# Substitutions in a helical minibinder against CutA

A phenylalanine in a loop near the C-terminus stood out among the many polar residues of this site on the divalent-cation tolerance protein CutA from a Bacteroidota bacterium. The site also included an acidic N-terminal stretch and neighbouring helices, and the starting binder had 71 residues. All structures and binding outcomes described here came from computation, and none from experiment.

Target sequence: MVETPDFALIYITCPNEEEAVRIARLVLERRLAACANIVPRVRSLYWWKGQLQDEGESLLFLKAPYSYYEEVEKLVRTHHPYQVPAIVRLPLTAGLEEYFRWIAAETSFDY

Starting binder: DIARELRIIEINILNKERGKLKRELIELEDAEEASPEGSPENVSAKAKIKVVKAEMVRTQERIRELKAANQ

The two are predicted to dock like this:
Amino acid sequence: MVETPDFALIYITCPNEEEAVRIARLVLERRLAACANIVPRVRSLYWWKGQLQDEGESLLFLKAPYSYYEEVEKLVRTHHPYQVPAIVRLPLTAGLEEYFRWIAAETSFDY
Amino acid sequence: DIARELRIIEINILNKERGKLKRELIELEDAEEASPEGSPENVSAKAKIKVVKAEMVRTQERIRELKAANQ
Repeated sequence: MVETPDFALIYITCPNEEEAVRIARLVLERRLAACANIVPRVRSLYWWKGQLQDEGESLLFLKAPYSYYEEVEKLVRTHHPYQVPAIVRLPLTAGLEEYFRWIAAETSFDY
Repeated sequence: DIARELRIIEINILNKERGKLKRELIELEDAEEASPEGSPENVSAKAKIKVVKAEMVRTQERIRELKAANQ
């Protein structure tokens, strides 16, 4: 059995930068994440219904307590323009301790 | 060591509870904000927020105890 980590990086694809910023603000304002980083433009190639798609998108990365993922997912799904957004949680197994303490402080996560 | 594995299982259960407590806190904070200051709904939400926050603290305290025992 492996202990769950205390913090995560949450990865979200968005159709454009404006939507990435809007979703980031919703999550941050609820203190479900401490930080959002946005890559304004990426080129996404993916299989959909047997056809290879090639679309411009934006990436949103959130730094958050690992245990808040389900609430982030719920909020994002309610407000995301995609019916099936790419949203996944990546465990942060190590990092600068002062940075983790800052994430915890900004999200009211007892660390 | 069986005791160590049981403590890890408990830590993981408690971490899931932390997510549920955060959801409950958000719902209560929304209710507090949506209600007039001093109304019965506002006063009730404020009291419940205090209870949930205390439970969040106790949950972290228990996780710390379990982690310390596994060192």

Every substitution was made in the binder, and each design was built on and compared with the running best.

## Design 1: glutamate 5 to arginine

Glu5, in the binder's first helix, lay against target Met1 and hydrogen-bonded to its backbone. Predicted binding was essentially unchanged, and the starting design remained the running best. Arg5 made no lasting contact, suggesting that this bond was dispensable.

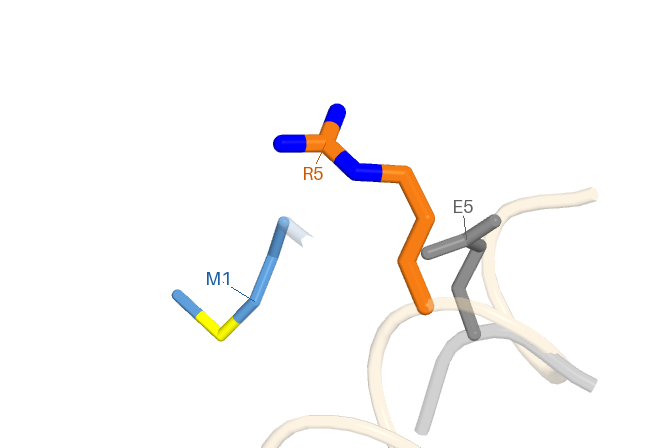
Glutamate 5 to arginine near target Met1, with the old side chain gray, the new one orange and the target blue. Throughout, dashed lines are the polar contacts of just the one model drawn; the text follows the consensus of the predictions, so the two can differ.

## Design 2: arginine 23 to methionine, aspartate 30 to glutamate, valine 57 to leucine, arginine 64 to serine

Arg23 and Asp30 formed salt bridges with target Glu71 and Arg30, respectively. In the second helix, Val57 grazed target Asp110 and Arg64 bonded to the backbone of target Tyr111. The prediction stayed level, and the set was dropped. Glu30 kept its bridge, while Met23 rested on Glu71, Leu57 met Tyr111 and Ser64 had no steady partner. New packing may have offset lost polar contacts.

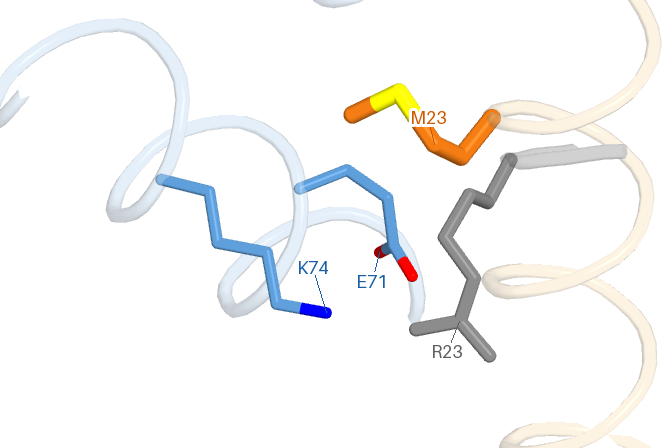
Arginine 23 to methionine near target Glu71 and Lys74.

## Design 3: isoleucine 8 to asparagine

Ile8, in the first helix, touched target Met1 and Glu3. The substitution was predicted to improve binding and was kept. Asn8 hydrogen-bonded to Glu3, and the binder shifted, gaining bonds to target Asp6 and Ser67. An amide probably suited this acidic stretch better than a hydrocarbon.

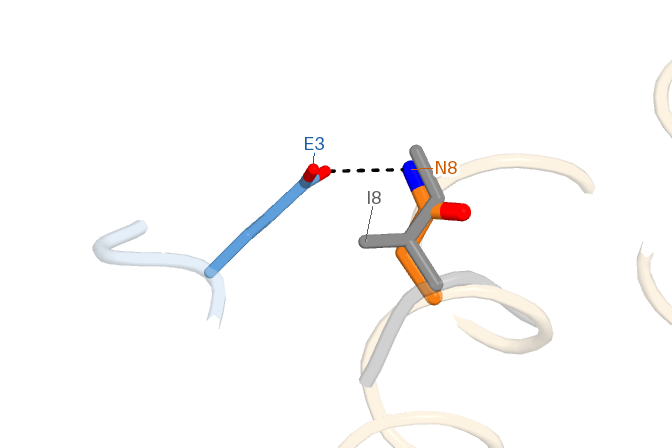
Isoleucine 8 to asparagine near target Glu3, with the old binder overlaid on the new pose.

## Design 4: lysine 22 to methionine

Lys22, midway along the first helix, bonded to the backbones of target Arg30 and Ser108 and touched target Arg31, Leu32 and Tyr68. Predicted binding was much weaker, so lysine stayed. The variant could not be placed reliably, perhaps because this binder depended on bonds that methionine could not donate.

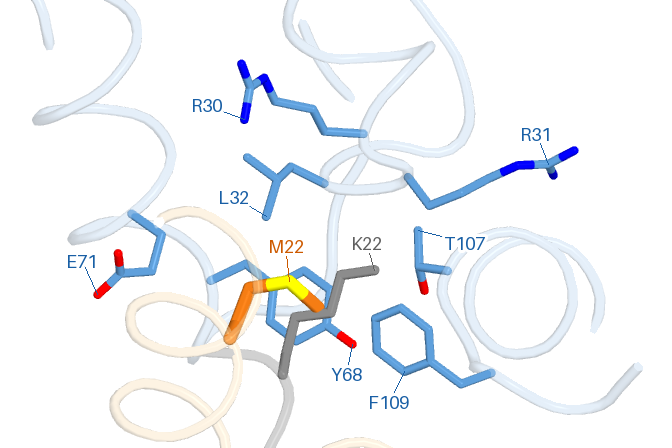
Lysine 22 to methionine among target residues including Arg30, Leu32 and Tyr68.

## Design 5: isoleucine 26 to valine

Ile26, one turn further along, rested on target Leu32. The substitution brought a large predicted loss and was discarded. No dependable arrangement emerged; at this stage the interface may have needed isoleucine's longer reach.

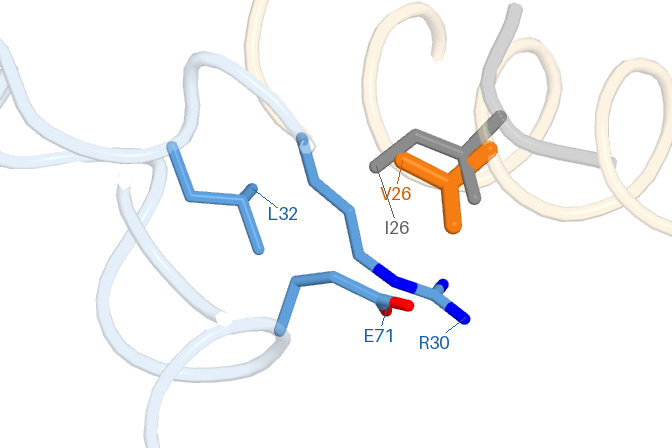
Isoleucine 26 to valine near target Arg30, Leu32 and Glu71.

## Design 6: asparagine 15 to histidine, arginine 18 to leucine, lysine 20 to leucine, glutamine 60 to lysine

Asn15 bonded to target Asp6 and Ser67, Arg18 touched target Pro65 and Ala104, Gln60 grazed Ala104, and Lys20 had no steady partner. Predicted binding was stronger, and this became the running best.

The binder shifted again. His15 bonded to Asp6 and lay against target Thr4, Tyr66 and Ser67. Leu18 and Lys60 met target Phe109, Lys60 also bonded to the target's Ser108 backbone, and Leu20 stayed free. Broader packing probably helped, though no single substitution could be credited.

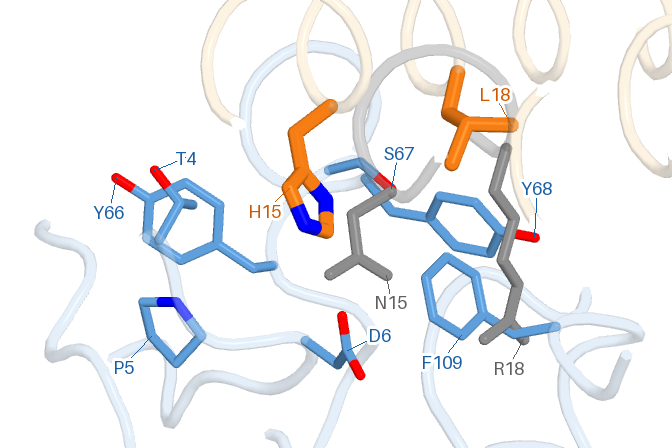
Asparagine 15 to histidine and arginine 18 to leucine near target Thr4, Asp6, Tyr66 and Phe109.

## Design 7: histidine 15 to lysine, lysine 22 to alanine, glutamate 27 to aspartate, lysine 60 to glutamate

His15 bonded to target Asp6, Lys22 touched target Leu32 and Tyr68, and Lys60 engaged the target's C-terminal loop; Glu27 lacked a partner. The set was predicted to impair binding greatly and was rejected. Its placement was uncertain. Lost packing at positions 15 and 22, or a negative charge near target Asp110, could have contributed.

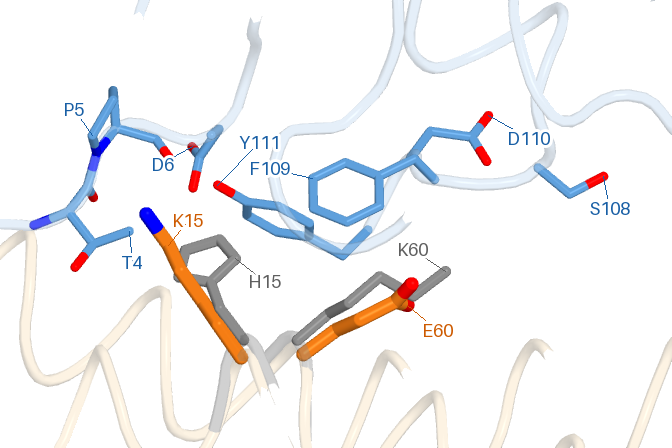
Histidine 15 to lysine and lysine 60 to glutamate, overlaid on the earlier pose near target Asp6, Phe109 and Asp110.

## Design 8: histidine 15 to lysine, lysine 22 to tyrosine, asparagine 70 to alanine

His15 and Lys22 began with those same contacts, and Asn70, in the second helix, bonded to target Glu3. A large predicted loss left the running best in place. The complex was poorly defined. Lys15 was shared with the previous design, making it a suspect, but it was not tested alone.

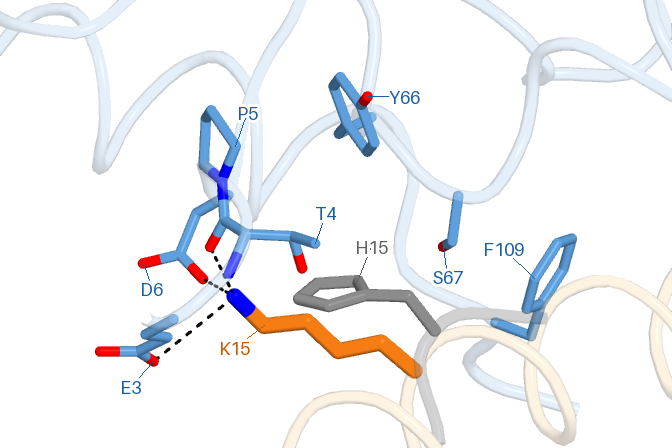
Histidine 15 to lysine near target Thr4, Asp6 and Tyr66.

## Design 9: lysine 22 to methionine, leucine 28 to serine, glutamate 29 to isoleucine

Lys22 lay on target Leu32 and Tyr68, while Leu28 and Glu29, later in the first helix, made no lasting contact. The combination gave a predicted gain and was carried forward. Met22 touched target Leu32, Tyr68, Glu71 and Phe109, and binder Leu25 and Ile29 also gathered around Phe109. Methionine had fared badly in design 4, so its value apparently depended on its surroundings, plausibly this nonpolar cluster.

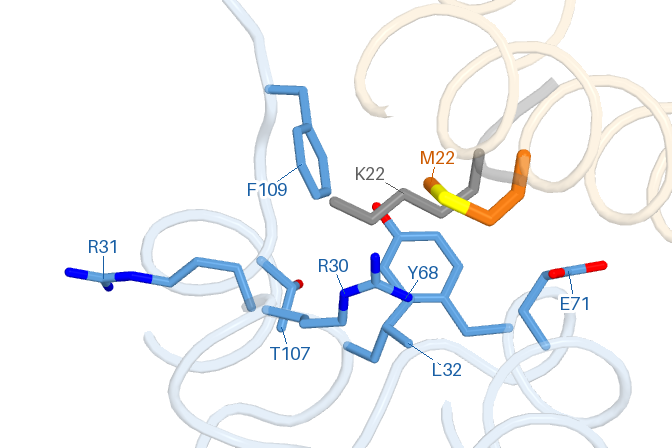
Lysine 22 to methionine near target Leu32, Tyr68, Glu71 and Phe109.

## Design 10: isoleucine 26 to valine

Ile26 now only brushed target Arg30 and Leu32. Predicted binding was about the same, and isoleucine was retained. Val26 touched target Glu71. The contrast with design 5 suggested that packing elsewhere had made the extra carbon less important.

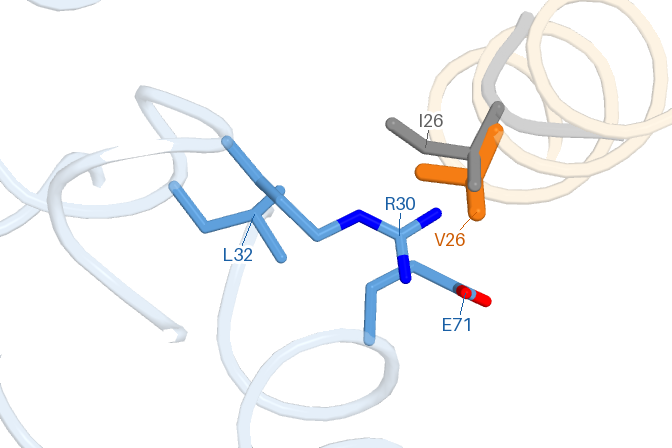
Isoleucine 26 to valine beside target Arg30, Leu32 and Glu71.

## Design 11: glycine 19 to arginine

Gly19, in the first helix, lightly touched target Ser67. Arginine was predicted to impair binding severely and was not kept. No reliable complex formed in the model, possibly because a long side chain could not fit where the helix passed close to the target.

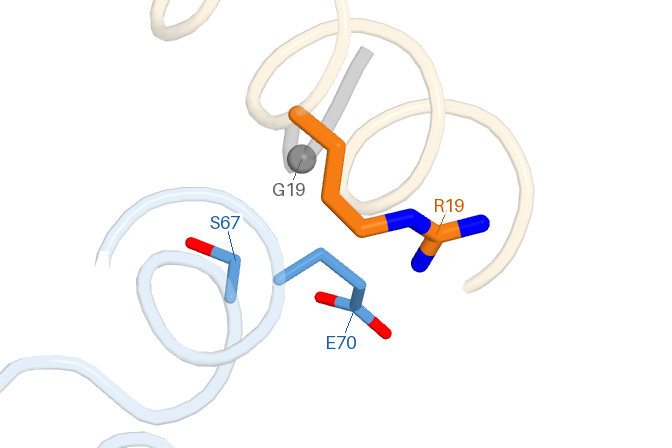
Glycine 19 to arginine near target Ser67 and Glu70.

## Design 12: isoleucine 26 to glutamate

Ile26 still skimmed target Arg30 and Leu32. Predicted binding was far weaker, and the design was dropped. Its geometry was unresolved, but since valine had been tolerated in this binder, a charge near target Leu32 and Glu71 was the likely difficulty.

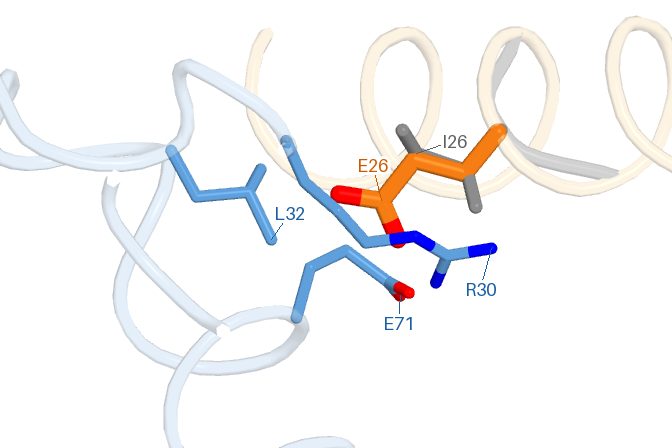
Isoleucine 26 to glutamate, overlaid on the earlier pose near target Arg30, Leu32 and Glu71.

## Design 13: isoleucine 29 to glutamate

Ile29 sat against target Phe109. Restoring the original glutamate caused a large predicted loss, so isoleucine stayed. Glu29 had no steady contact, and binder Lys53 lost a bond to the Phe109 backbone. This reversal isolated Ile29 as an important part of design 9, probably because it covered the aromatic ring.

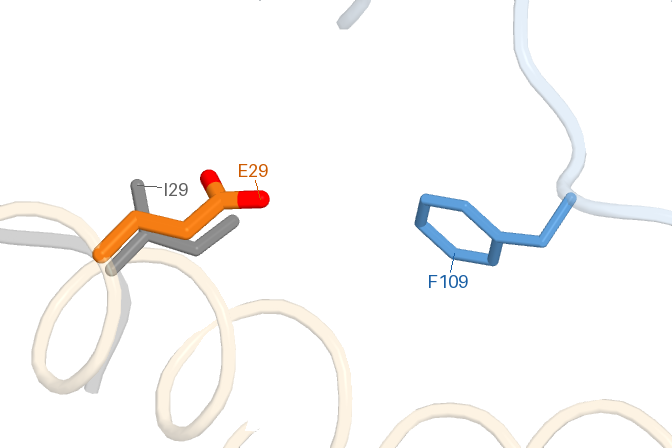
Isoleucine 29 to glutamate near target Phe109.

## Design 14: valine 57 to lysine

Val57, in the second helix, had no persistent target contact. Lysine was predicted to improve binding and entered the running best. It only grazed target Asp110, so direct contacts did not explain the gain, although longer-range charge attraction was possible.

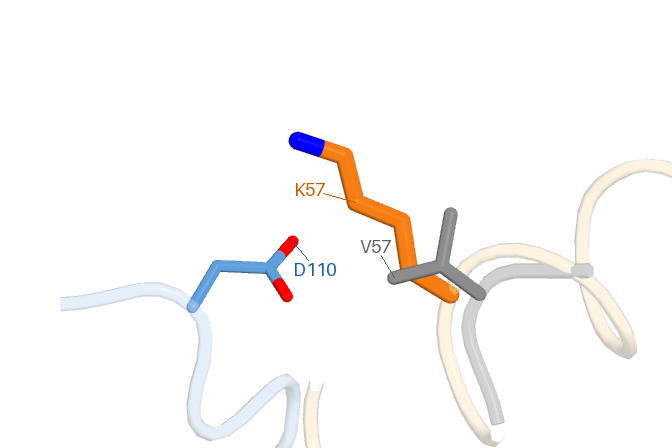
Valine 57 to lysine near target Asp110.

## Design 15: asparagine 8 to serine

Asn8 bonded to the backbone of target Met1 and touched the target's first three residues. Predicted binding held steady, and asparagine remained. Ser8 bonded to target Glu3, while binder Asn12 gained bonds to the target backbone. Either small polar residue appeared adequate.

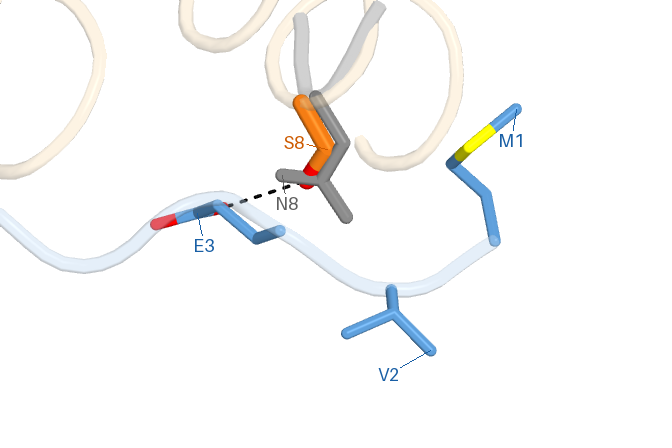
Asparagine 8 to serine near target Met1, Val2 and Glu3.

## Design 16: histidine 15 to tryptophan

His15 nestled against target Thr4, Asp6 and Tyr66 and bonded to Asp6. The predicted loss was large, and histidine was kept. The variant had no well-defined position; its larger ring may have crowded the site or misaligned the hydrogen bond.

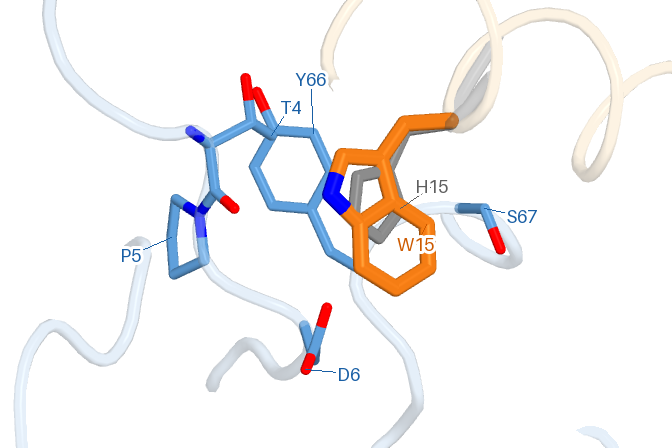
Histidine 15 to tryptophan, overlaid on the earlier pose near target Thr4, Asp6 and Tyr66.

## Design 17: lysine 67 to arginine

Lys67, in the second helix, lay against target Glu3 and Asp6, formed salt bridges with both and bonded to the target's Thr4 backbone. Predicted binding was weaker, so lysine stayed. Arg67 preserved the polar contacts but lost the packing, suggesting that shape mattered alongside charge.

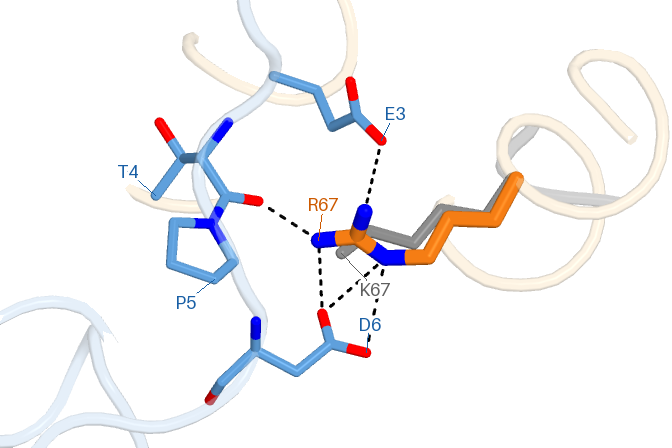
Lysine 67 to arginine near target Glu3, Thr4 and Asp6.

## Design 18: leucine 18 to methionine, leucine 25 to phenylalanine, lysine 67 to phenylalanine

Leu18 touched target Ser67, Leu25 touched target Phe109, and Lys67 bridged target Glu3 and Asp6. The set was predicted to impair binding sharply and was discarded. No trustworthy placement was found. Losing both salt bridges was a plausible cause, although the other substitutions could have contributed.

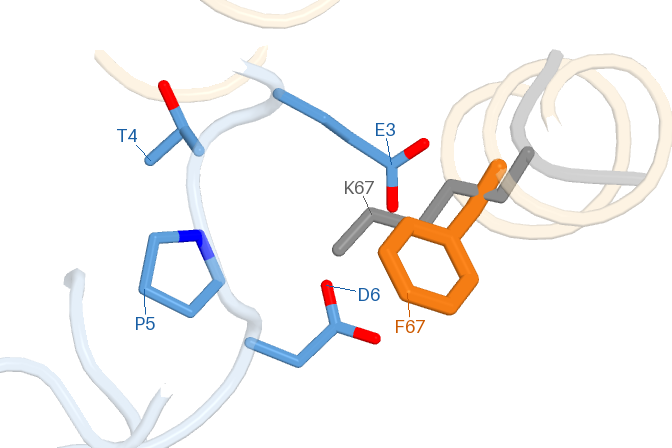
Lysine 67 to phenylalanine, overlaid on the earlier pose near target Glu3, Thr4 and Asp6.

## The final design and what the predictions favor

Design 14 was best overall, adding Lys57 to the substitutions from designs 3, 6 and 9. Its predicted binding was far stronger than that of the start, and its interface was modelled with confidence.

Final binder: DIARELRNIEINILHKELGLLMRELIESIDAEEASPEGSPENVSAKAKIKVVKAEMKRTKERIRELKAANQ

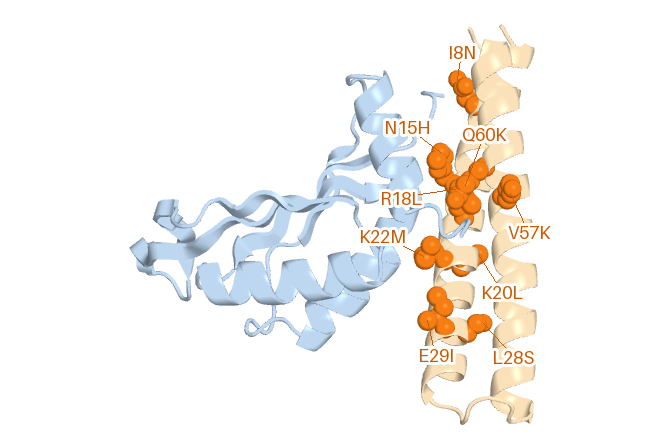
The final complex, with the target pale blue, the binder pale orange and side chains that differ from the start as orange spheres.

Around target Phe109 and Leu32, the predictions favored a nonpolar binder face of Met22, Leu25, Ile26 and Ile29. At the target's acidic N-terminus, they favored a small polar residue at binder position 8, histidine at 15 and lysine at 67. Lysine at 57, near target Asp110, was also preferred.

They argued against glutamate at binder positions 26 and 29, tryptophan at 15, and arginine in place of Gly19 or Lys67. Methionine at 22 and valine at 26 were tolerated only in later binders with more packing around target Phe109, so these positions are best judged together with their neighbours.